Interviewer: This site on the abasic site processing protein from Oscillospiraceae mixes hydrophobic side chains, positive charges and backbone groups that need hydrogen-bond partners. A binder has to suit all of them as it displaces water.

The target sequence is: MCGRYQFTAEQCEEIRQIAEAIQRRYGAGAWMPGEIRPSNHAPVLLDGAGGPVPKLMKWGYQLPGTLVINARAETAAEKPLFRDSVRSRRCLIPSTGFYEWDGQKRKYLFTLPREGALYMAGLYDRRGSEECYCILTTAPNASMRPIHDRMPLILTGEQRQRWLADADAATEILTVAPPELTRASAEAQISLW

The starting design, a 63-residue minibinder, is: GAEERERRIRERLRQVRRRIRAKGNYEVLEENSEDEEERTLRISLDEFEEEIYELYYLGELLQ

Modelled complex:
Amino acid sequence: MCGRYQFTAEQCEEIRQIAEAIQRRYGAGAWMPGEIRPSNHAPVLLDGAGGPVPKLMKWGYQLPGTLVINARAETAAEKPLFRDSVRSRRCLIPSTGFYEWDGQKRKYLFTLPREGALYMAGLYDRRGSEECYCILTTAPNASMRPIHDRMPLILTGEQRQRWLADADAATEILTVAPPELTRASAEAQISLW
Amino acid sequence: GAEERERRIRERLRQVRRRIRAKGNYEVLEENSEDEEERTLRISLDEFEEEIYELYYLGELLQ
């Protein structure tokens, strides 16, 4: 179950600029960069007339006694919980990579081979007590399959703008295969004994 | 009446949450709650798809 991603502003100029925009809008101390966990507030990007607009939202859709952190790209457009979000409340989740554990609970950080930033497709909801988001998942490609049976729906190039701006294009994008990823062990100090 | 219908819906919510707890692979928010049935569960659609949609349906009935 993927429940953690990385947002480290010092690794990537794009990510730093997003963090600075958030600080200007919400003030210092409104959120904590680094490893983002469900229920944390973190930056998302929404469609805007002058380009993507950074906003803070809480990770997880609230249901009775339950916080739901992802949605399946294969069915989100049809399911009542998510279909309105697919039509009119799409977002991008900026990161410097995401974490996943294999069947033996070894932790890995996944990144793009030649980019410092990694953008996941997301959905959000404005009808609750606060704005919240979830991350779309899809079938794993070859780079992910040895580790886990799902992966985030990662968008590149023109897919990002089309996902934000065009509801019909978004339906097509839900079926796109994500790019191949690079992985590295993310276990901190590994004991030698 | 309305009170009996709400009671039945809340009982079904508890039953769904008990099934989630029996399966495992969930996370508990706010571990300080004294009532286990009132603790918020953090779950993934990948493992609890049927339960998630049932919780959504029951939540809509309460509104």

What is the evidence for how they interact?

Designer: Every structure and binding outcome here is a computational prediction, not a measurement. The starting design, our initial working design, has no reliable placement on the target.

Interviewer: What does Leu41Phe, in the binder's first strand, do to the strength of the complex?

Designer: Nothing notable is predicted. An aromatic ring replaces a branched hydrophobic side chain, but the placement stays too uncertain to assign contacts.

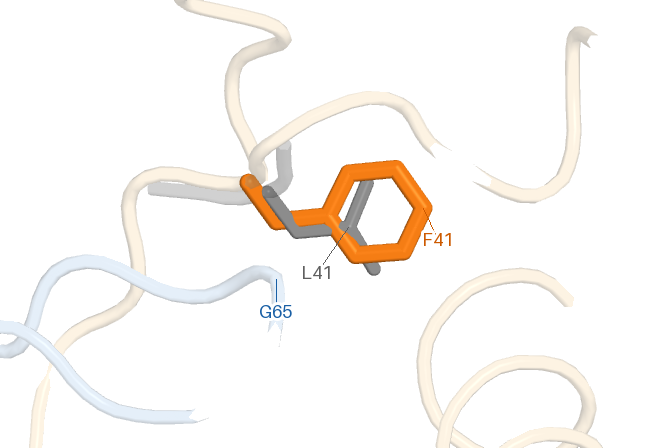
Leu41Phe is shown with target Gly65, with the old side chain gray, the new one orange and target residues blue. Throughout, dashed lines are the polar contacts of just the one model drawn; some don't hold up in repeat predictions, and the text doesn't count them.

Interviewer: Consider Asp46Ala, in a binder loop. Does it raise, lower, or preserve binding?

Designer: It preserves predicted binding. The mutation removes a negative charge, but with neither version clearly docked, this says little about whether that charge is useful.

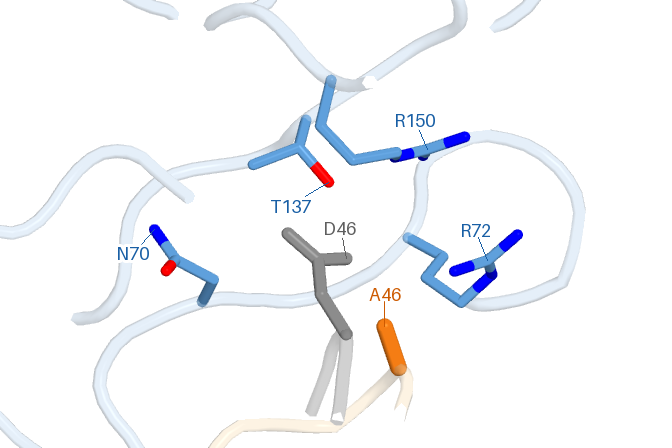
Asp46Ala is shown with target Asn70, Arg72, Thr137 and Arg150.

Interviewer: If Glu49Ile were made in the binder's second helix, would binding suffer?

Designer: Yes, it is predicted to suffer. Isoleucine lacks the charge and is branched close to the backbone, which suits helices less well. Either could matter, and there are no reliable contacts to decide between them.

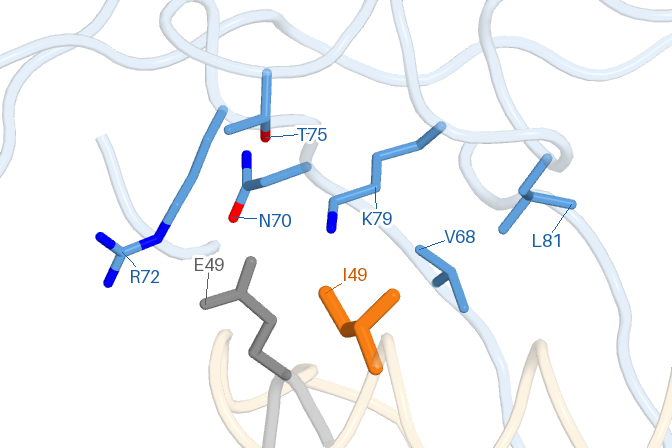
Glu49Ile is shown with target Arg72, Thr75 and Lys79.

Interviewer: What does the loop mutation Glu47Met do to the complex?

Designer: Nothing notable, as modelled. Exchanging an acid for a flexible, nonpolar side chain leaves the binder's position unresolved.

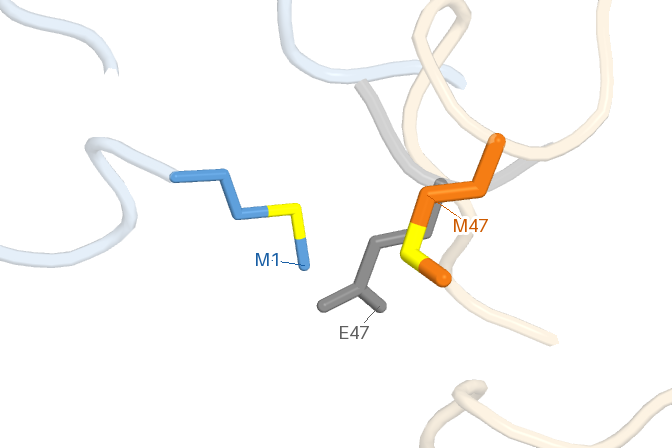
Glu47Met is shown with target Met1.

Interviewer: Consider Tyr56Asn, in the second helix. Does binding rise, fall or hold?

Designer: Predicted binding falls. Asparagine is polar and much smaller, so the lost aromatic surface may be responsible, though there is no dependable pose to confirm it.

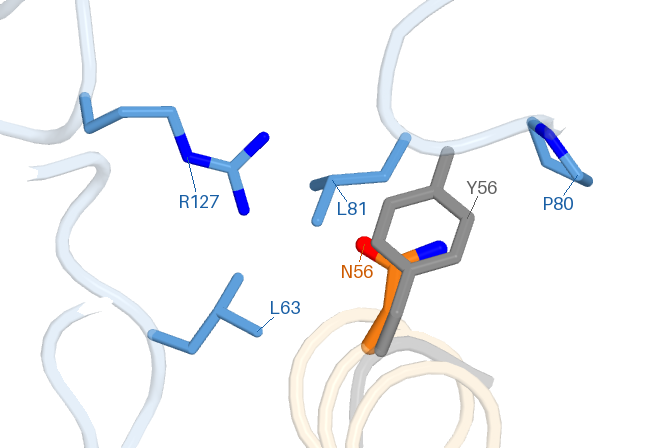
Tyr56Asn is shown with target Leu63, Pro80, Leu81 and Arg127.

Interviewer: If Tyr56Leu were made instead, would binding suffer?

Designer: Yes, the prediction is again worse, and again without a settled pose. Leucine is hydrophobic and favors helices, so those properties alone seem unable to replace tyrosine's ring and hydroxyl.

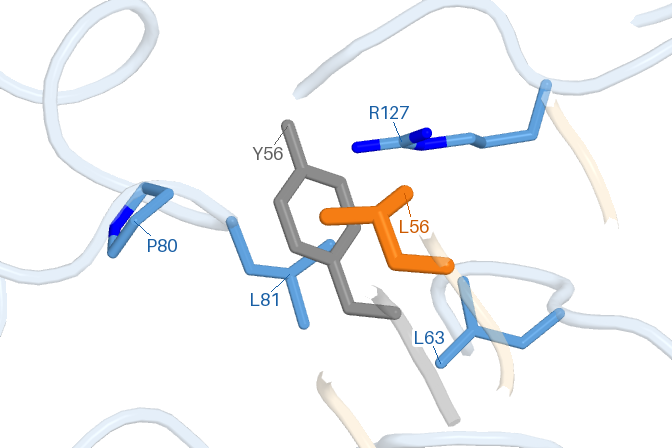
Tyr56Leu is shown with target Leu63, Pro80, Leu81 and Arg127.

Interviewer: What does Glu47Arg do to the strength of the complex?

Designer: Nothing notable is expected. This loop position tolerates charge reversal as it does methionine, at least while docking remains uncertain.

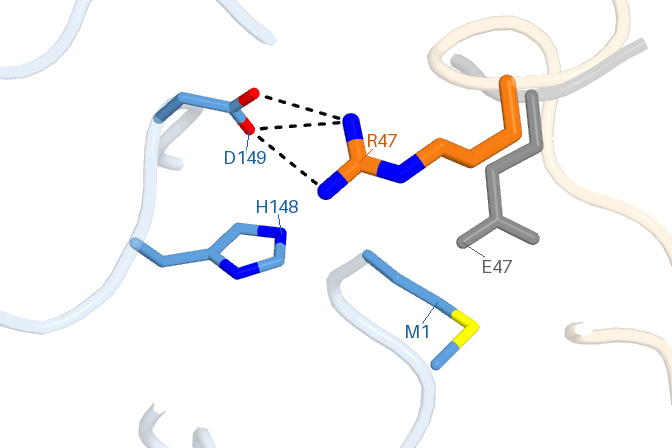
Glu47Arg is shown with target Met1, His148 and Asp149.

Interviewer: Consider Gly59Leu, late in the second helix. Does it raise, lower, or preserve binding?

Designer: It lowers predicted binding. Leucine adds bulk where there is no side chain, but no trustworthy contacts explain the loss.

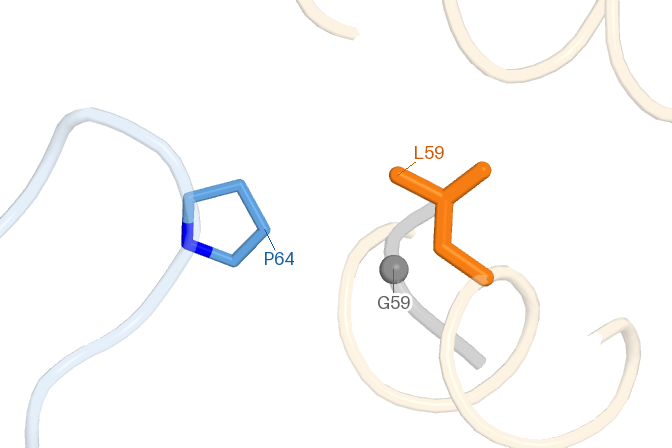
Gly59Leu is shown with target Pro64.

Interviewer: Would binding suffer with Thr40Ile, in the loop just before the first strand?

Designer: No, it is predicted to hold steady. Isoleucine keeps threonine's branching and drops its hydroxyl, and the binder still has no clear placement.

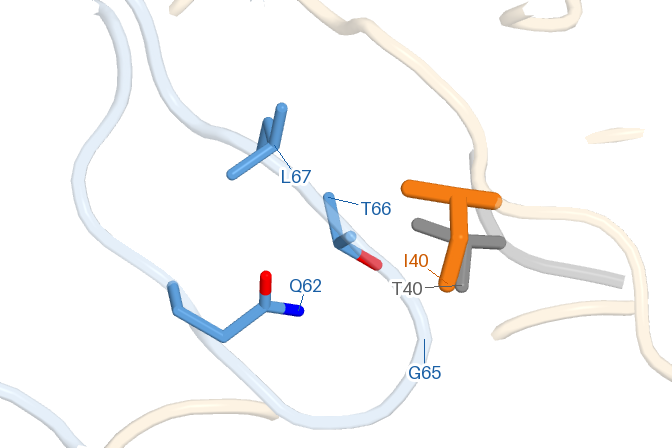
Thr40Ile is shown with target Gln62, Gly65, Thr66 and Leu67.

Interviewer: What does Leu45Phe, in the loop after that strand, do to the complex?

Designer: Nothing notable in the prediction. A larger hydrophobic side chain leaves the docking undefined. None of the mutations so far is kept, so the working design is still the starting sequence.

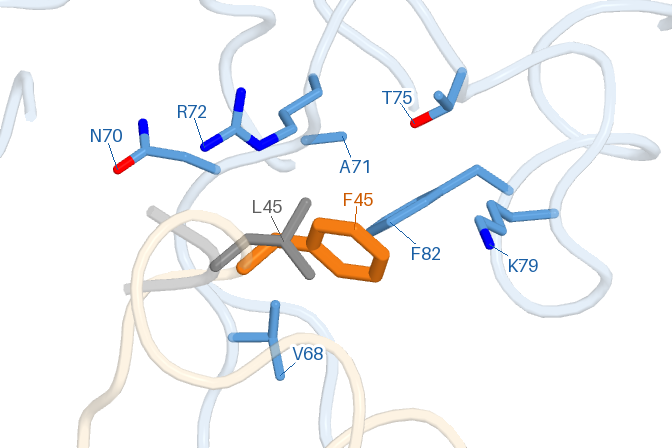
Leu45Phe is shown with target Asn70, Ala71, Arg72 and Phe82.

Interviewer: Consider Arg42Glu, in the first strand. Does it raise, lower, or preserve binding?

Designer: It raises predicted binding, and this mutant becomes the working design. The binder now takes a defined position, with Glu42 resting against target Pro38 and Ile69. Both are nonpolar, so the benefit may come from removing arginine's bulk or positive charge more than from adding an acid.

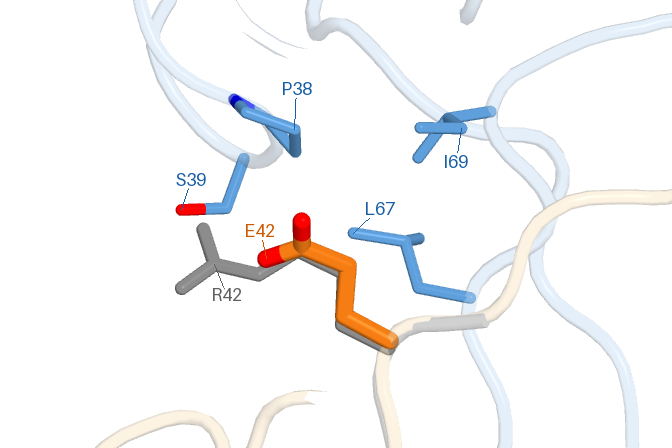
Arg42Glu is shown with target Pro38, Ser39, Leu67 and Ile69.

Interviewer: If Tyr53Asp were made in the second helix, would binding suffer?

Designer: No, it is expected to hold steady. Tyrosine lies against target Lys79 and Leu81, whereas aspartate forms a salt bridge with Lys79, as binder Glu49 now does too. Meanwhile, binder Arg17 loses contact with target Gly65, and binder Leu45 loses its backbone hydrogen bond to target Asn70. The gains and losses plausibly cancel, and Tyr53 stays.

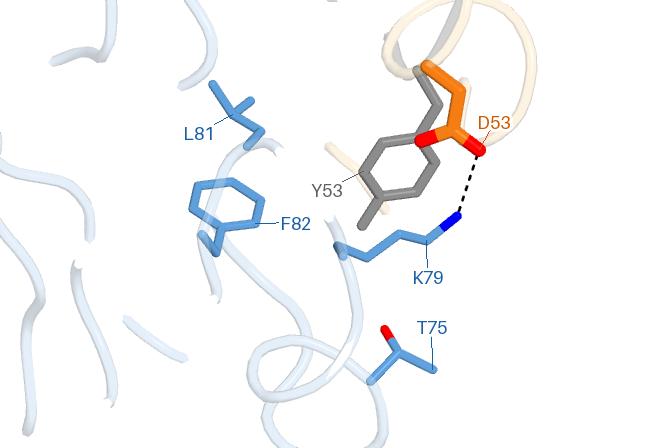
Tyr53Asp is shown with target Thr75, Lys79, Leu81 and Phe82.

Interviewer: What does Glu42Asp do to the strength of the complex?

Designer: It weakens the modelled complex, so Glu42 stays. The shorter acid still touches target Pro38 but no longer reaches Ile69. The backbone hydrogen bond from binder Leu45 to target Asn70 also goes, although binder Glu27 gains a salt bridge with target Arg4. Since the charge is unchanged, reach seems to matter at this strand position.

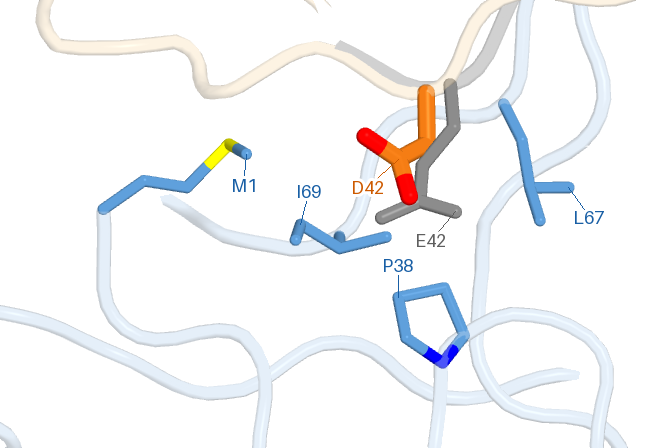
Glu42Asp is shown with target Met1, Pro38, Leu67 and Ile69.

Interviewer: Consider the loop mutation Asp46Ile. Does binding rise, fall or hold?

Designer: Predicted binding falls sharply, and the mutation is dropped. Asp46 lies against target Arg150 and forms a salt bridge with it. Isoleucine cannot pair with that charge, and the mutant has no reliable placement. Asp46Ala may appear harmless only because the starting design has no settled interface to lose, though isoleucine's bulk could also contribute here.

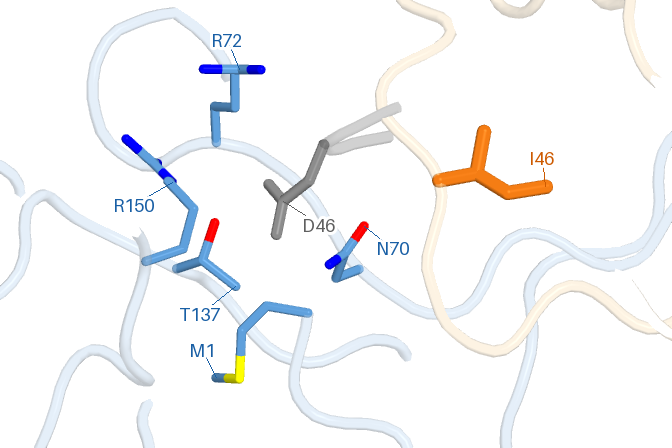
Asp46Ile, laid onto the earlier design's pose, is shown with target Arg72, Thr137 and Arg150.

Interviewer: If Leu45Ala were made in the same loop, would binding suffer?

Designer: No, predicted binding actually improves greatly, and this becomes the working design. Leucine presses against target Arg72 and Phe82, while alanine sits against Ala71 and keeps the backbone hydrogen bond to Asn70. Binder Asp46 gains contact with target Thr137, and binder Glu49 gains a hydrogen bond to target Thr75 and contact with Lys79, though binder Tyr53 leaves target Leu81. A small side chain probably lets the neighboring acids settle closer, which also fits phenylalanine bringing no gain.

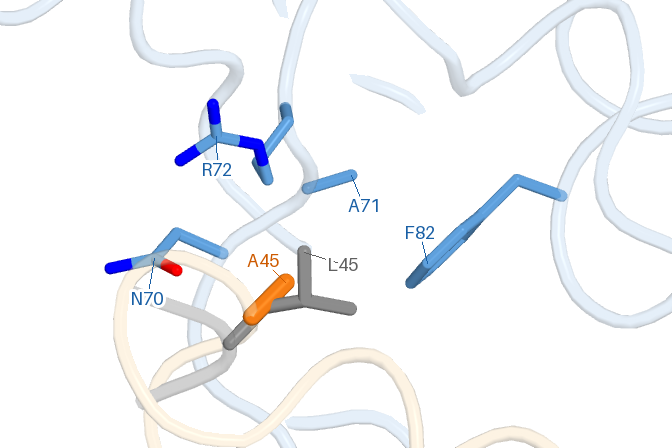
Leu45Ala is shown with target Asn70, Ala71, Arg72 and Phe82.

Interviewer: What does Glu42Ile do to the strength of the complex?

Designer: It strengthens the predicted complex and is carried forward. In the working design, Glu42 now touches only target Pro38, whereas isoleucine reaches both Pro38 and Ile69. A branched hydrophobic side chain likely suits both the strand and this nonpolar patch. Nearby, binder Ser44 gains contact with target Asn70, and binder Ala45 now hydrogen-bonds to that residue backbone to backbone. Binder Glu27 also gains a salt bridge with target Arg4.

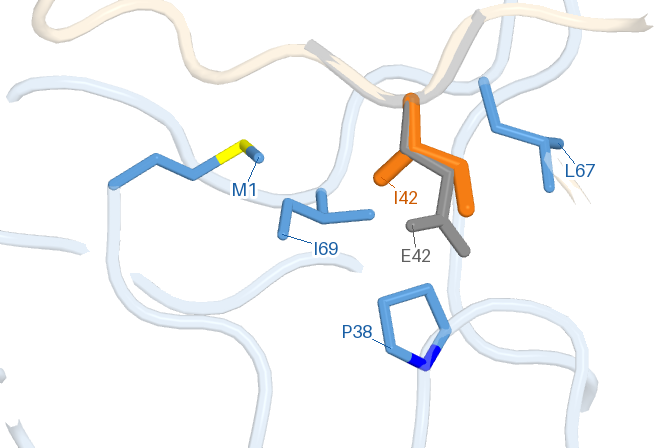
Glu42Ile is shown with target Met1, Pro38, Leu67 and Ile69.

Interviewer: Consider Gly59Leu in this working design. Does it raise, lower, or preserve binding?

Designer: It lowers predicted binding severely, so glycine stays. Gly59 just grazes target Pro64, and leucine finds no lasting partner. Binder Leu13, Asp46 and Glu49 lose their packing against target Pro64, Thr137 and Thr75, respectively. New contacts appear from binder Ile42 to target Leu67, binder Tyr53 to target Leu81, and binder Tyr56 to the backbone of target Pro64. Such scattered changes suggest that the added bulk shifts how the whole binder sits.

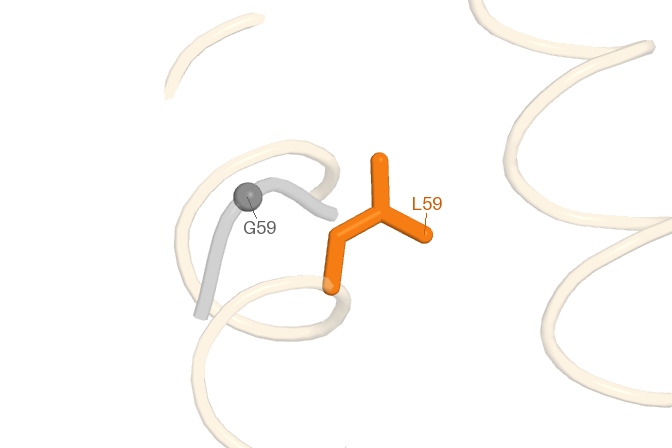
Gly59Leu is shown with the old binder laid onto the new pose and no target residue close enough to draw.

Interviewer: Which design ranks best overall?

Designer: The one carrying Arg42Ile and Leu45Ala relative to the start. Its predicted binding is far better, and its interface is modelled with confidence.

Its sequence is: GAEERERRIRERLRQVRRRIRAKGNYEVLEENSEDEEERTLIISADEFEEEIYELYYLGELLQ

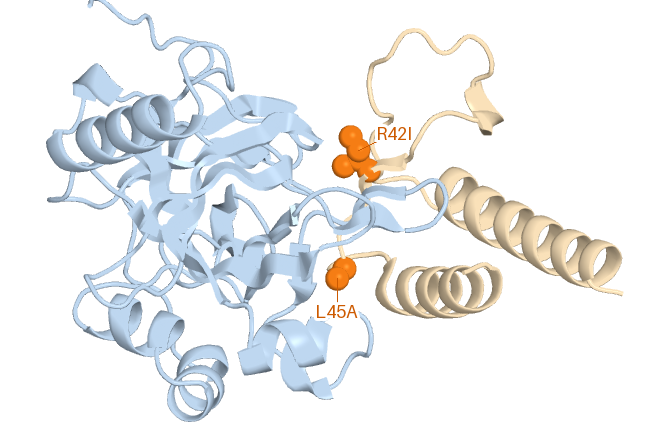
The whole final complex is shown with the target pale blue, the binder pale orange and the changed side chains, Ile42 and Ala45, as orange spheres.

Interviewer: What does this target want from a binder?

Designer: The predictions favor backbone pairing, with binder Leu41 and Ile43 hydrogen-bonded along target Gly65, Leu67 and Ile69, and binder Ala45 continuing onto target Asn70. Binder position 42 does best with a hydrophobic side chain that spans target Pro38 and Ile69, and position 45 with a small one.

They also favor acids facing the target's basic patch. Binder Asp46 pairs with target Arg72 and Arg150 and hydrogen-bonds to Thr137, while binder Glu49 pairs with target Arg72 and hydrogen-bonds to Thr75. Along the second helix, binder Ile52 and Leu55 cover target Val68, Leu63 and Thr66, and the binder's aromatic Tyr56 rests against target Leu63, Pro80 and Leu81.

On the binder, the predictions argue against arginine or aspartate at 42, bulk at 45 or 59, isoleucine in place of the acids at 46 and 49, and losing the tyrosine at 56.